Student: The target is a four helix bundle protein, with this sequence: MKSLMQDKSYAFAVRIVKLSKYLNENKEFVLSKQLLRSGTAVGALLREAEFAQSTADFISKQSIALKEANETIYWLDLLHDTDYLESKLFESIVADCKELVAMLISSIKKLKNKK

The starting antibody Fv, numbered sequentially along its heavy chain (HC) and light chain (LC), is: VH: EVQLVESGGGLVQPGGSLRLSCAASGFTFSKFNMNWVRQAPGKGLEWVGEIIIYSGIIITHYAESVKGRFTISRDDSKNSLYLQMNSLKTEDTAVYYCAREILIDLGYEIRDLGFDPWGQGTTVTVSS VL: DIVMTQTPLSLSVTPGQPASISCKSSQSIKTLGGRSYLNWVLQKPGQSPQRLIYEASTRASGVPDRFSGSGSGTDFTLKISRVEAEDVGVYYCMQGIDLETFGQGTKLEIK

Folding the sequences together gives this model.
């Protein structure tokens, strides 16, 4: 069953792939690789969570996805602070990622509060 | 017809407060970023601040001259933009305009097509 | 802050003659993709500002083709090929890449 979080994380991954290609076209090859890995991992981990062996395993996969989303914000901050992302683009992409962070935090809390 | 109408201007003493409103019609207000711009008598245009919505997150930015004194907010259910002005100074005397910013989000680039439309303006006079 | 500097600040033109207004930014406003999000705004006497040109060279809807914009990076120009009486007003350039800032304005008058 697809969830809103799976849909949004996939859309974010598509956006990250497009941004990575754009950075490569403009001769940024190093930070773009880090961004690509962490930004696409969020959705991949949520797909893995569909087949989690237990509730604890499911929470673990979402917790790893949360860490990847937070790392993605770090790379976006660094790219912005080194003038590879202009402010309006940076704010838009960071907002997408922060939405995923908020959804993951809420989901993990809810799962931990189920008896 | 796309339209913005400001209101709430008036005469206020230094140190006072005033709240401006901007009523929007003819477009889906909740989908657009909004700006306040002012014009002191006989002077040019000065950007005051903006309110931005990205992925459900509200972001505001302010000109340094008003930071900490002015607050921009919006009520999407009323199609309304607000400017709360506190600790007013004589140099805040101006006509205040609201403006809609037109952006096209390509995912990897944000195209900024400028401000369209602008409201008619509302006059704020800060005087003893 | 990015400072936008316009020259001249005042311009008096005989009807039918060309006019040219310069706008220079204190630092490049070109994005990584090579676009410059430079706007021209016109405020006619007694009226609200209105959008004239965006993305340095694209005319807004309803703007006559006698208006043209050019430039990239730090140097931008607005040209009016044949000035008409209705073109009277104050012209502002504006950048939106790093908080919005306006030029000082150029007042266009008819001789």
């Amino acid at each position: 069953m697809k969830s809103l979080m799976q849909d949004k994380s996939y859309a974010f991954a598509v956006r990250i792939v497009k941004l990575s290609k754009y950075l490569n076209e403009n001769k940024e090859f190093v930070l773009s690789k880090q961004l690509l890995r962490s930004g696409t991992a969020v959705g991949a981990l949520l797909r893995e969570a569909e087949f989690a062996q237990s509730t604890a395993d499911f929470i673990s996969k979402q917790s790893i996805a949360l860490k990847e989303a937070n790392e993605t914000i770090y790379w976006l901050d660094l790219l912005h602070d080194t003038d590879y992302l202009e402010s309006k683009l940076f704010e838009s992409i960071v907002a997408d990622c922060k939405e995923l962070v908020a959804m993951l935090i809420s989901s993990i809390k809810k799962l931990k509060n189920k008896k | 017809e796309v339209q913005l109408v400001e209101s709430g201007g008036g005469l206020v003493q230094p140190g006072g407060s005033l709240r401006l409103s901007c009523a929007a019609s003819g477009f889906t207000f909740s989908k657009f970023n909004m700006n306040w711009v002012r014009q002191a008598p006989g002077k040019g245009l000065e950007w005051v601040g903006e309110i931005i919505i990205y992925s459900g997150i509200i972001i505001t930015h302010y000109a340094e001259s008003v930071k900490g004194r002015f607050t921009i907010s919006r009520d999407d259910s009323k199609n309304s933009l607000y400017l709360q002005m506190n600790s007013l100074k004589t140099e805040d005397t101006a006509v205040y305009y609201c403006a809609r910013e037109i952006l096209i989000d390509l995912g990897y680039e944000i195209r900024d097509l400028g401000f369209d439309p602008w409201g008619q303006g509302t006059t704020v006079t800060v005087s003893s | 802050d990015i400072v936008m500097t316009q020259t001249p600040l005042s311009l008096s033109v005989t009807p039918g003659q060309p006019a040219s207004i310069s706008c220079k930014s204190s630092q490049s406003i070109k994005t990584l993709g090579g676009r410059s999000y430079l706007n021209w705004v016109l405020q006619k006497p007694g009226q609200s500002p209105q959008r004239l040109i965006y993305e340095a060279s694209t005319r807004a809807s309803g703007v006559p083709d006698r208006f043209s914009g050019s430039g990239s990076g730090t140097d931008f120009t607005l040209k009016i090929s044949r000035v008409e009486a209705e073109d009277v007003g104050v012209y502002y350039c504006m950048q939106g890449i790093d908080l919005e800032t306006f030029g000082q304005g150029t007042k266009l008058e008819i001789k």

Tutor: Every structure and every effect on binding here comes from computation, not from measurement.

Student: What does HC D105E, in CDR-H3, do?

Tutor: Predicted affinity decreases sharply. HC Asp105 forms a salt bridge with target Arg15, whereas the mutant cannot be placed reliably on the target. Glutamate keeps the charge but adds a methylene group, so the acid's reach probably matters. The starting design remains our baseline.

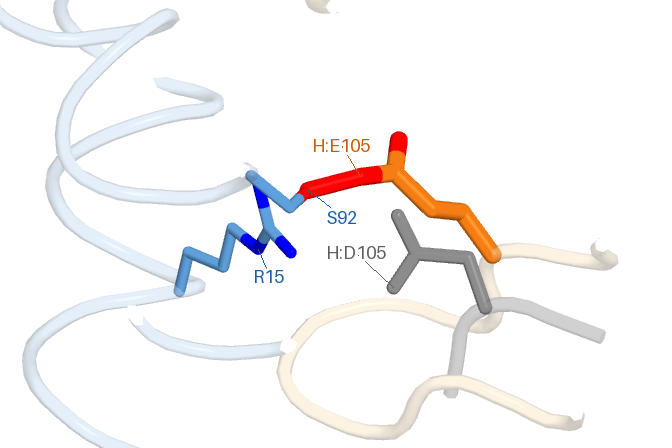
HC D105E is shown with target Arg15 and Ser92, with the old side chain in gray, the new one in orange and target residues in blue. Here and below, any dashes link polar atoms that lie close in one sampled model; the description keeps to bonds found in a majority of the models.

Student: And HC Y108D, in the same loop?

Tutor: That mutant is far less likely to bind, by the model. HC Tyr108 rests against target Lys18 and Tyr22, and with aspartate no trustworthy binding arrangement emerges. A small, charged group is presumably a poor substitute for a broad ring on this helical surface. The tyrosine stays.

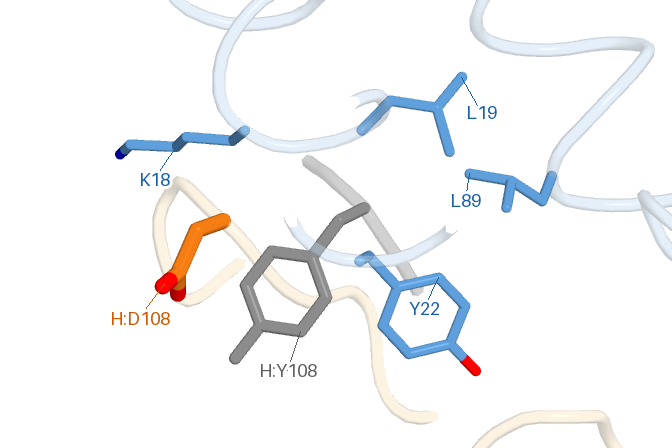
HC Y108D is laid onto the earlier design's pose, beside target Lys18, Leu19, Tyr22 and Leu89.

Student: What about its neighbor, with HC E109L?

Tutor: The modelled interaction gets stronger, and this becomes the baseline. Glutamate and leucine both only graze target Tyr22 and Leu89, so the direct contacts don't explain the gain. Leucine may be easier than a charge to accommodate beside those largely nonpolar side chains. Elsewhere, HC Tyr54 gains a hydrogen bond to target Glu91.

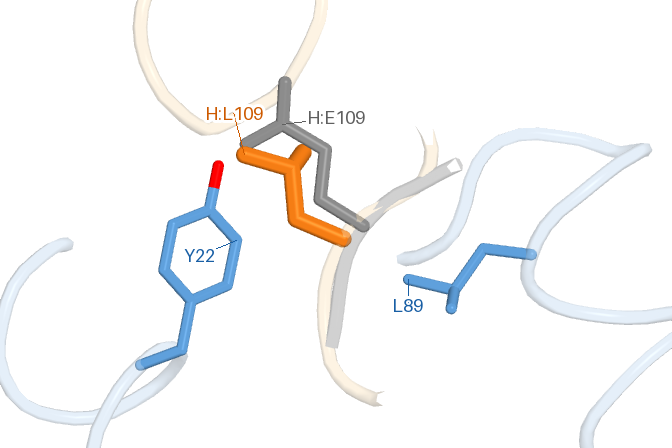
HC E109L appears with target Tyr22 and Leu89.

Student: How does LC Y37R, in CDR-L1, fare?

Tutor: It is predicted to strengthen binding greatly. LC Tyr37 has no lasting contact with the target, but arginine lies against Glu86, in a target loop, and forms a salt bridge with it. That pairing seems to outweigh the nearby positive charge of target Lys88. HC Leu109 also settles against target Tyr22, and HC Ile110 against target Lys88. The replacement joins the baseline.

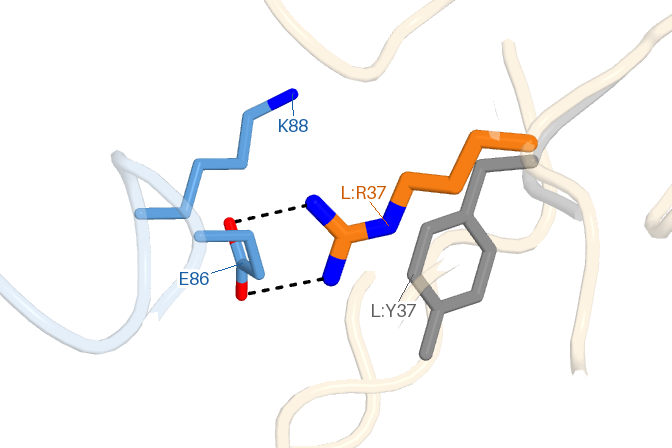
LC Y37R is drawn with target Glu86 and Lys88.

Student: What happens with LC I97Y, in CDR-L3?

Tutor: Predicted affinity is about the same. Tyrosine leans on target Glu86 as isoleucine does, so the ring apparently adds little. HC Asp112 gains packing against target Lys88, and LC Arg37 is no longer close to that lysine's charge, with no net benefit. The baseline keeps isoleucine.

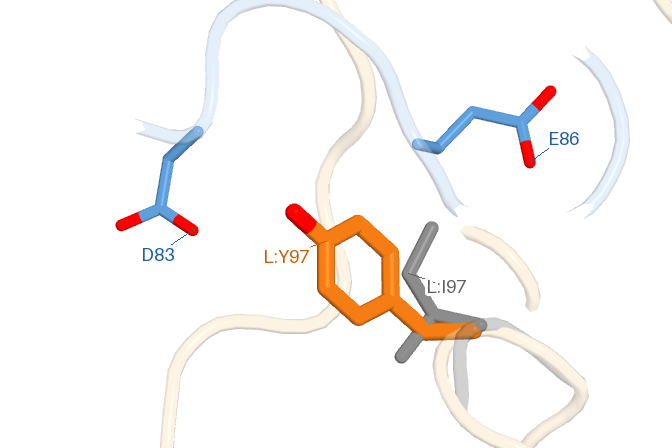
LC I97Y is shown beside target Asp83 and Glu86.

Student: And HC E101Q, back in CDR-H3?

Tutor: The modelled interaction hardly changes. HC Glu101 has a salt bridge to target Lys88, while neutral glutamine only brushes it. HC Asp112 and LC Glu100 also pair with that lysine, which may make this bridge dispensable. The baseline stays as it is.

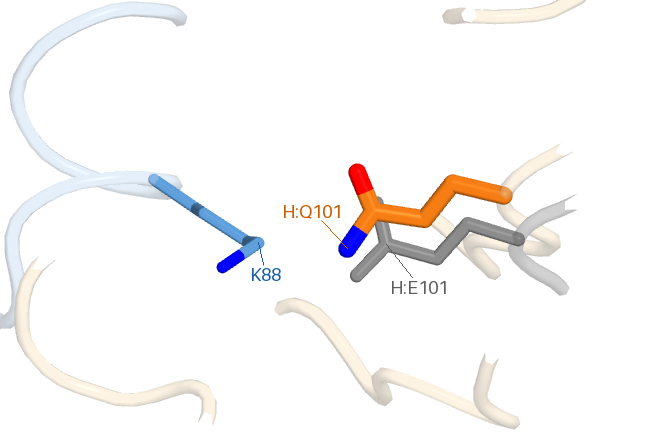
HC E101Q is pictured with target Lys88.

Student: What does HC D112E do in that loop?

Tutor: It is predicted to weaken binding, so aspartate stays. Either acid forms a salt bridge with target Lys88, and the contacts alone don't account for the difference. Perhaps the longer side chain must adopt a less comfortable shape to meet the same partner.

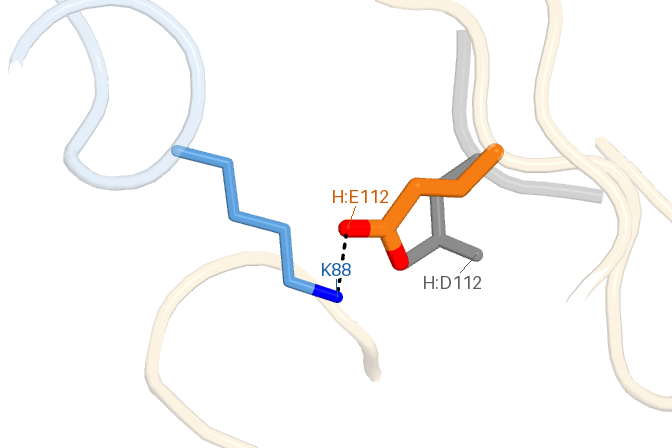
HC D112E appears next to target Lys88.

Student: How about LC I97S?

Tutor: Predicted affinity decreases a great deal. LC Ile97 sits against target Glu86, but serine keeps no consistent contact, and HC Leu109 loses its packing against target Tyr22. Since tyrosine is tolerated here, the position seems to need enough bulk to reach the target loop. Isoleucine is retained.

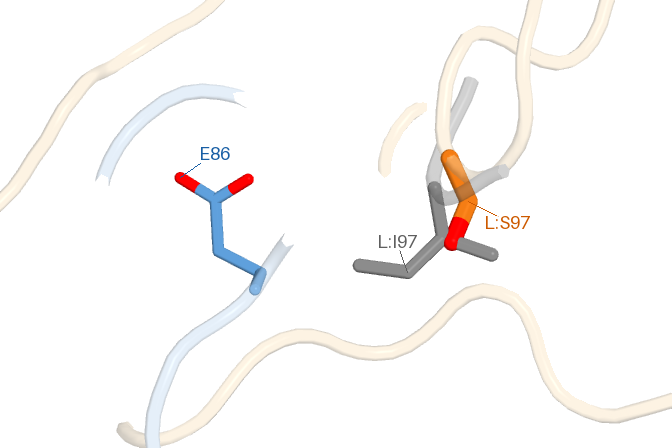
LC I97S is drawn with target Glu86.

Student: And LC T58N, in CDR-L2?

Tutor: By the model, this mutant is about as likely to bind as the baseline. Neither threonine nor asparagine engages the target in any sustained way, so exchanging these polar residues probably leaves the interface alone. It is not carried forward.

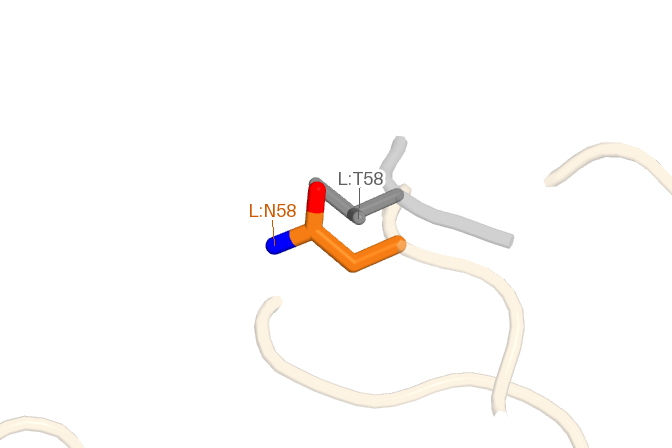
LC T58N is shown with no target residue close enough to draw.

Student: What comes of HC I52R, in CDR-H2?

Tutor: Predicted affinity increases. HC Ile52 only skims target Glu91. The longer arginine forms a salt bridge with that glutamate, lies along both it and target Lys88, and hydrogen bonds to target Ser87. HC Ile59 also comes to rest on target Glu91. Reach and a complementary charge plausibly repay the cost of approaching the positive lysine. The baseline now carries this replacement too.

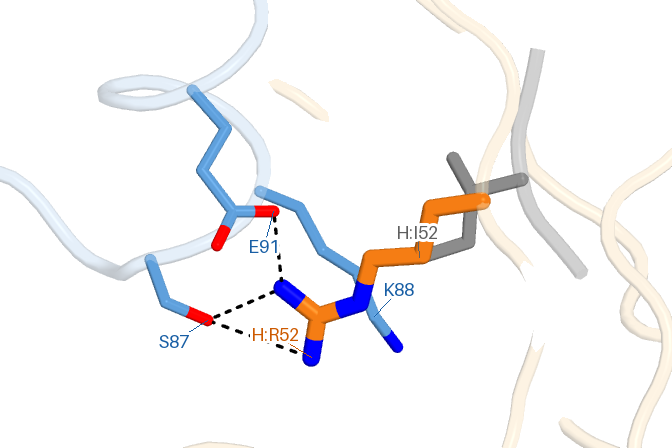
HC I52R appears with target Ser87, Lys88 and Glu91.

Student: What about HC G107Q, in CDR-H3?

Tutor: The modelled interaction holds level. The backbone hydrogen bond from HC Gly107 to target Arg15 survives, and glutamine adds packing against that arginine and a hydrogen bond to target Lys18. The cost of ordering a flexible side chain and stripping away its water may cancel those gains. Glycine stays.

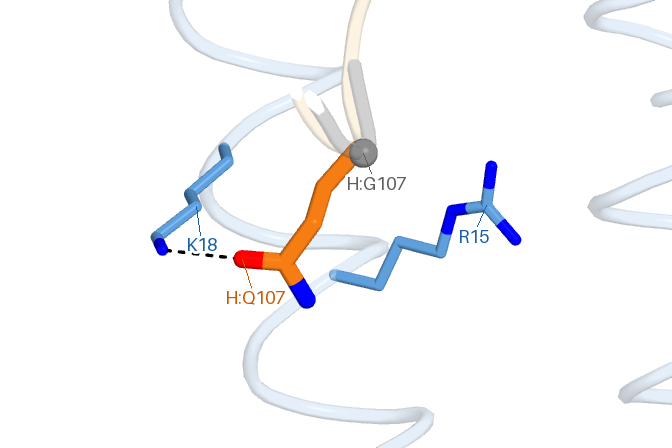
HC G107Q is pictured beside target Arg15 and Lys18.

Student: And HC Y54K, in CDR-H2?

Tutor: There is no clear change in predicted affinity. HC Tyr54 hydrogen bonds to target Glu91 and covers it along with Ser92 and Ala95. Lysine still touches target Ser92 and Ala95, but trades Glu91 for a salt bridge with Asp96, near the like charge of target Arg15.

Around it, HC Ser55 gains packing against target Glu99, HC Asp105 hydrogen bonds to target Ser92, and the LC Gly96 backbone bonds to target Lys88. HC Arg52 loses its bond to target Ser87 but also its closeness to the lysine's charge. These exchanges appear to balance, and the baseline keeps tyrosine.

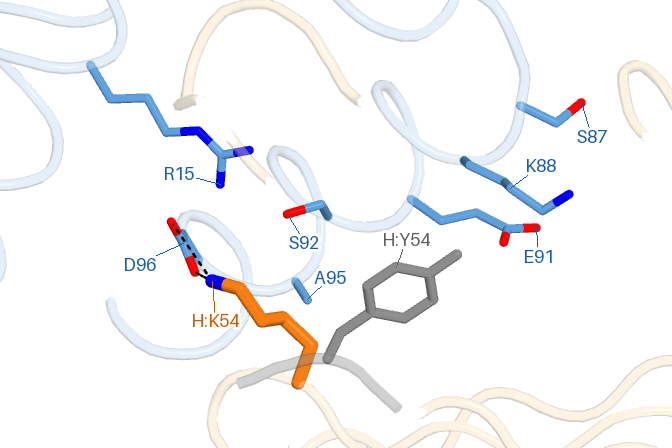
HC Y54K is shown among target Arg15, Ser87, Lys88, Glu91, Ser92, Ala95 and Asp96.

Student: What does LC G96A do, in CDR-L3?

Tutor: It is predicted to leave binding much as it is. In this baseline LC Gly96 has only glancing contact with target Lys88, and so does alanine. There seems to be room for a methyl group but little for it to do, and it is not adopted.

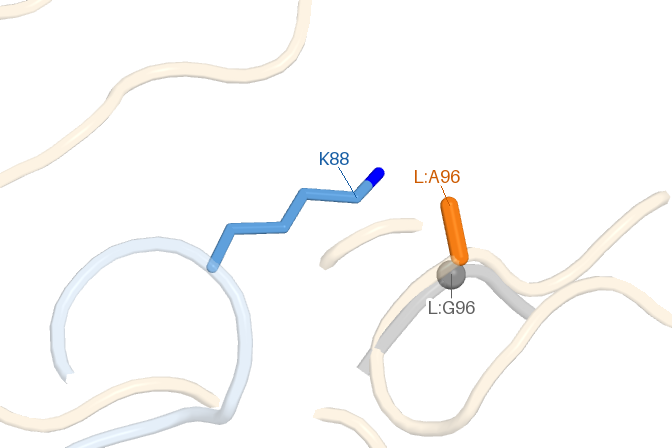
LC G96A is drawn beside target Lys88.

Student: What if LC R37Y restores the starting residue there?

Tutor: The modelled interaction gets weaker. The salt bridge and packing with target Glu86 disappear, and tyrosine finds no stable partner on the target. HC Arg52 loses its bond to target Ser87 and HC Leu109 its packing against target Tyr22, although the LC Gly96 backbone gains a bond to target Lys88. Both directions of this exchange therefore favor arginine, which stays.

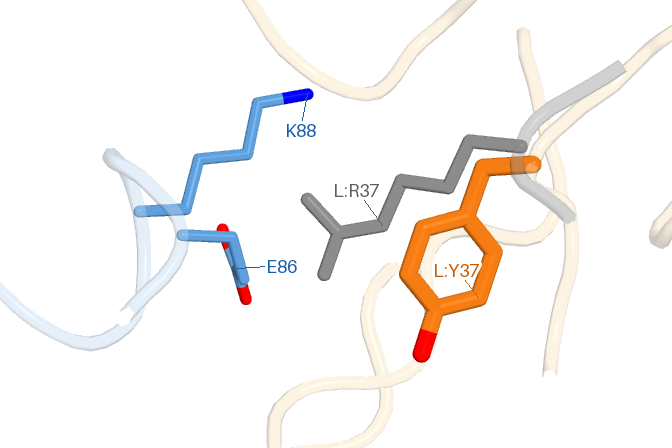
LC R37Y appears with target Glu86 and Lys88.

Student: How does LC G33K, in CDR-L1, fare?

Tutor: This mutant is less likely to bind, by the model. LC Gly33 scarcely meets target Tyr22 and Asn26. Lysine presses against that tyrosine, makes a backbone hydrogen bond to it and forms a salt bridge with target Glu25. Hydrogen bonds also appear from HC Asp105 to target Ser92 and from the LC Gly96 backbone to target Lys88. However, HC Tyr108 no longer packs against target Leu19, nor HC Leu109 against target Tyr22. That nonpolar packing may be worth more than the additions. The baseline is unchanged.

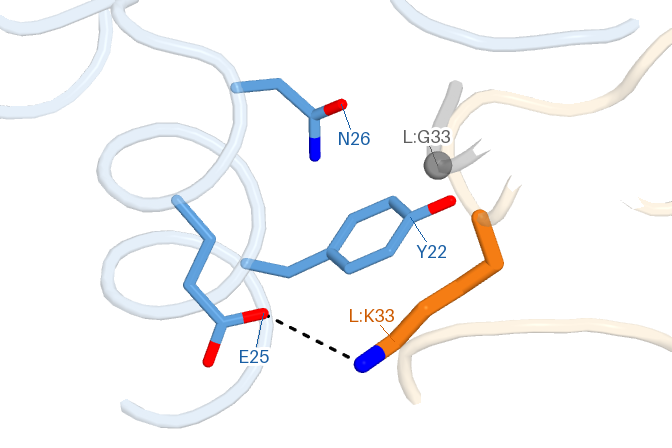
LC G33K is pictured with target Tyr22, Glu25 and Asn26.

Student: And LC G33T, at the same position?

Tutor: Predicted affinity decreases, so glycine stays. Threonine rests on target Tyr22, which glycine only grazes, and the LC Leu32 backbone gains a hydrogen bond to target Asn26. As with lysine, HC Asp105 and LC Gly96 gain their bonds while HC Tyr108 and Leu109 lose the same packing. With such different side chains giving the same losses, added bulk here probably disturbs how CDR-H3 sits.

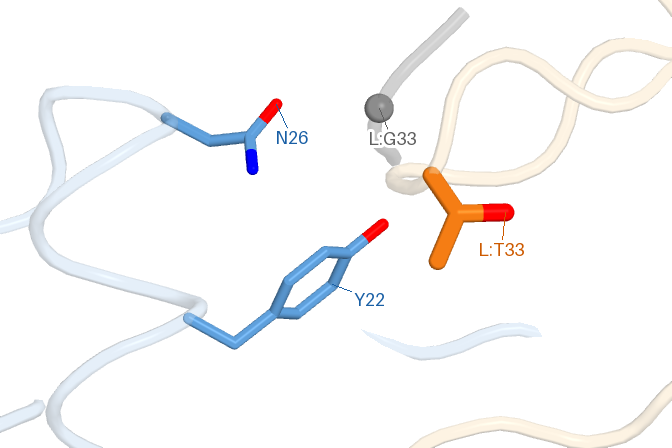
LC G33T is shown beside target Tyr22 and Asn26.

Student: Which design ranks best overall?

Tutor: The one combining HC I52R, HC E109L and LC Y37R. By the model it is far more likely to bind than the start, and its interface is predicted with confidence. Its sequence is: VH: EVQLVESGGGLVQPGGSLRLSCAASGFTFSKFNMNWVRQAPGKGLEWVGEIRIYSGIIITHYAESVKGRFTISRDDSKNSLYLQMNSLKTEDTAVYYCAREILIDLGYLIRDLGFDPWGQGTTVTVSS VL: DIVMTQTPLSLSVTPGQPASISCKSSQSIKTLGGRSRLNWVLQKPGQSPQRLIYEASTRASGVPDRFSGSGSGTDFTLKISRVEAEDVGVYYCMQGIDLETFGQGTKLEIK

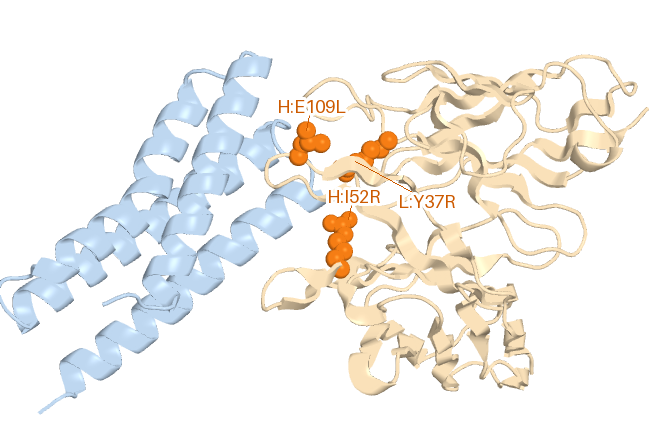
The whole final complex shows the target in pale blue and the binder in pale orange, with side chains that differ from the start as orange spheres.

Student: So what does this target want from a binder?

Tutor: The predictions favor arginines that reach its acids, at LC 37 for target Glu86 and at HC 52 for target Glu91. They favor short acids facing its basic residues, with HC Asp105 at target Arg15 and HC Asp112 at target Lys88. Around target Leu19 and Tyr22, they prefer aromatic HC Tyr108 and nonpolar HC Leu109. LC 97 does best with a bulky side chain, isoleucine or tyrosine, against target Glu86.

They argue against lengthening those aspartates, putting a small acid at HC 108, shrinking LC 97 to serine or giving LC Gly33 a side chain. Extra contacts alone, as at HC 107, need not raise predicted affinity, and even a new salt bridge can accompany a predicted loss when existing packing gives way.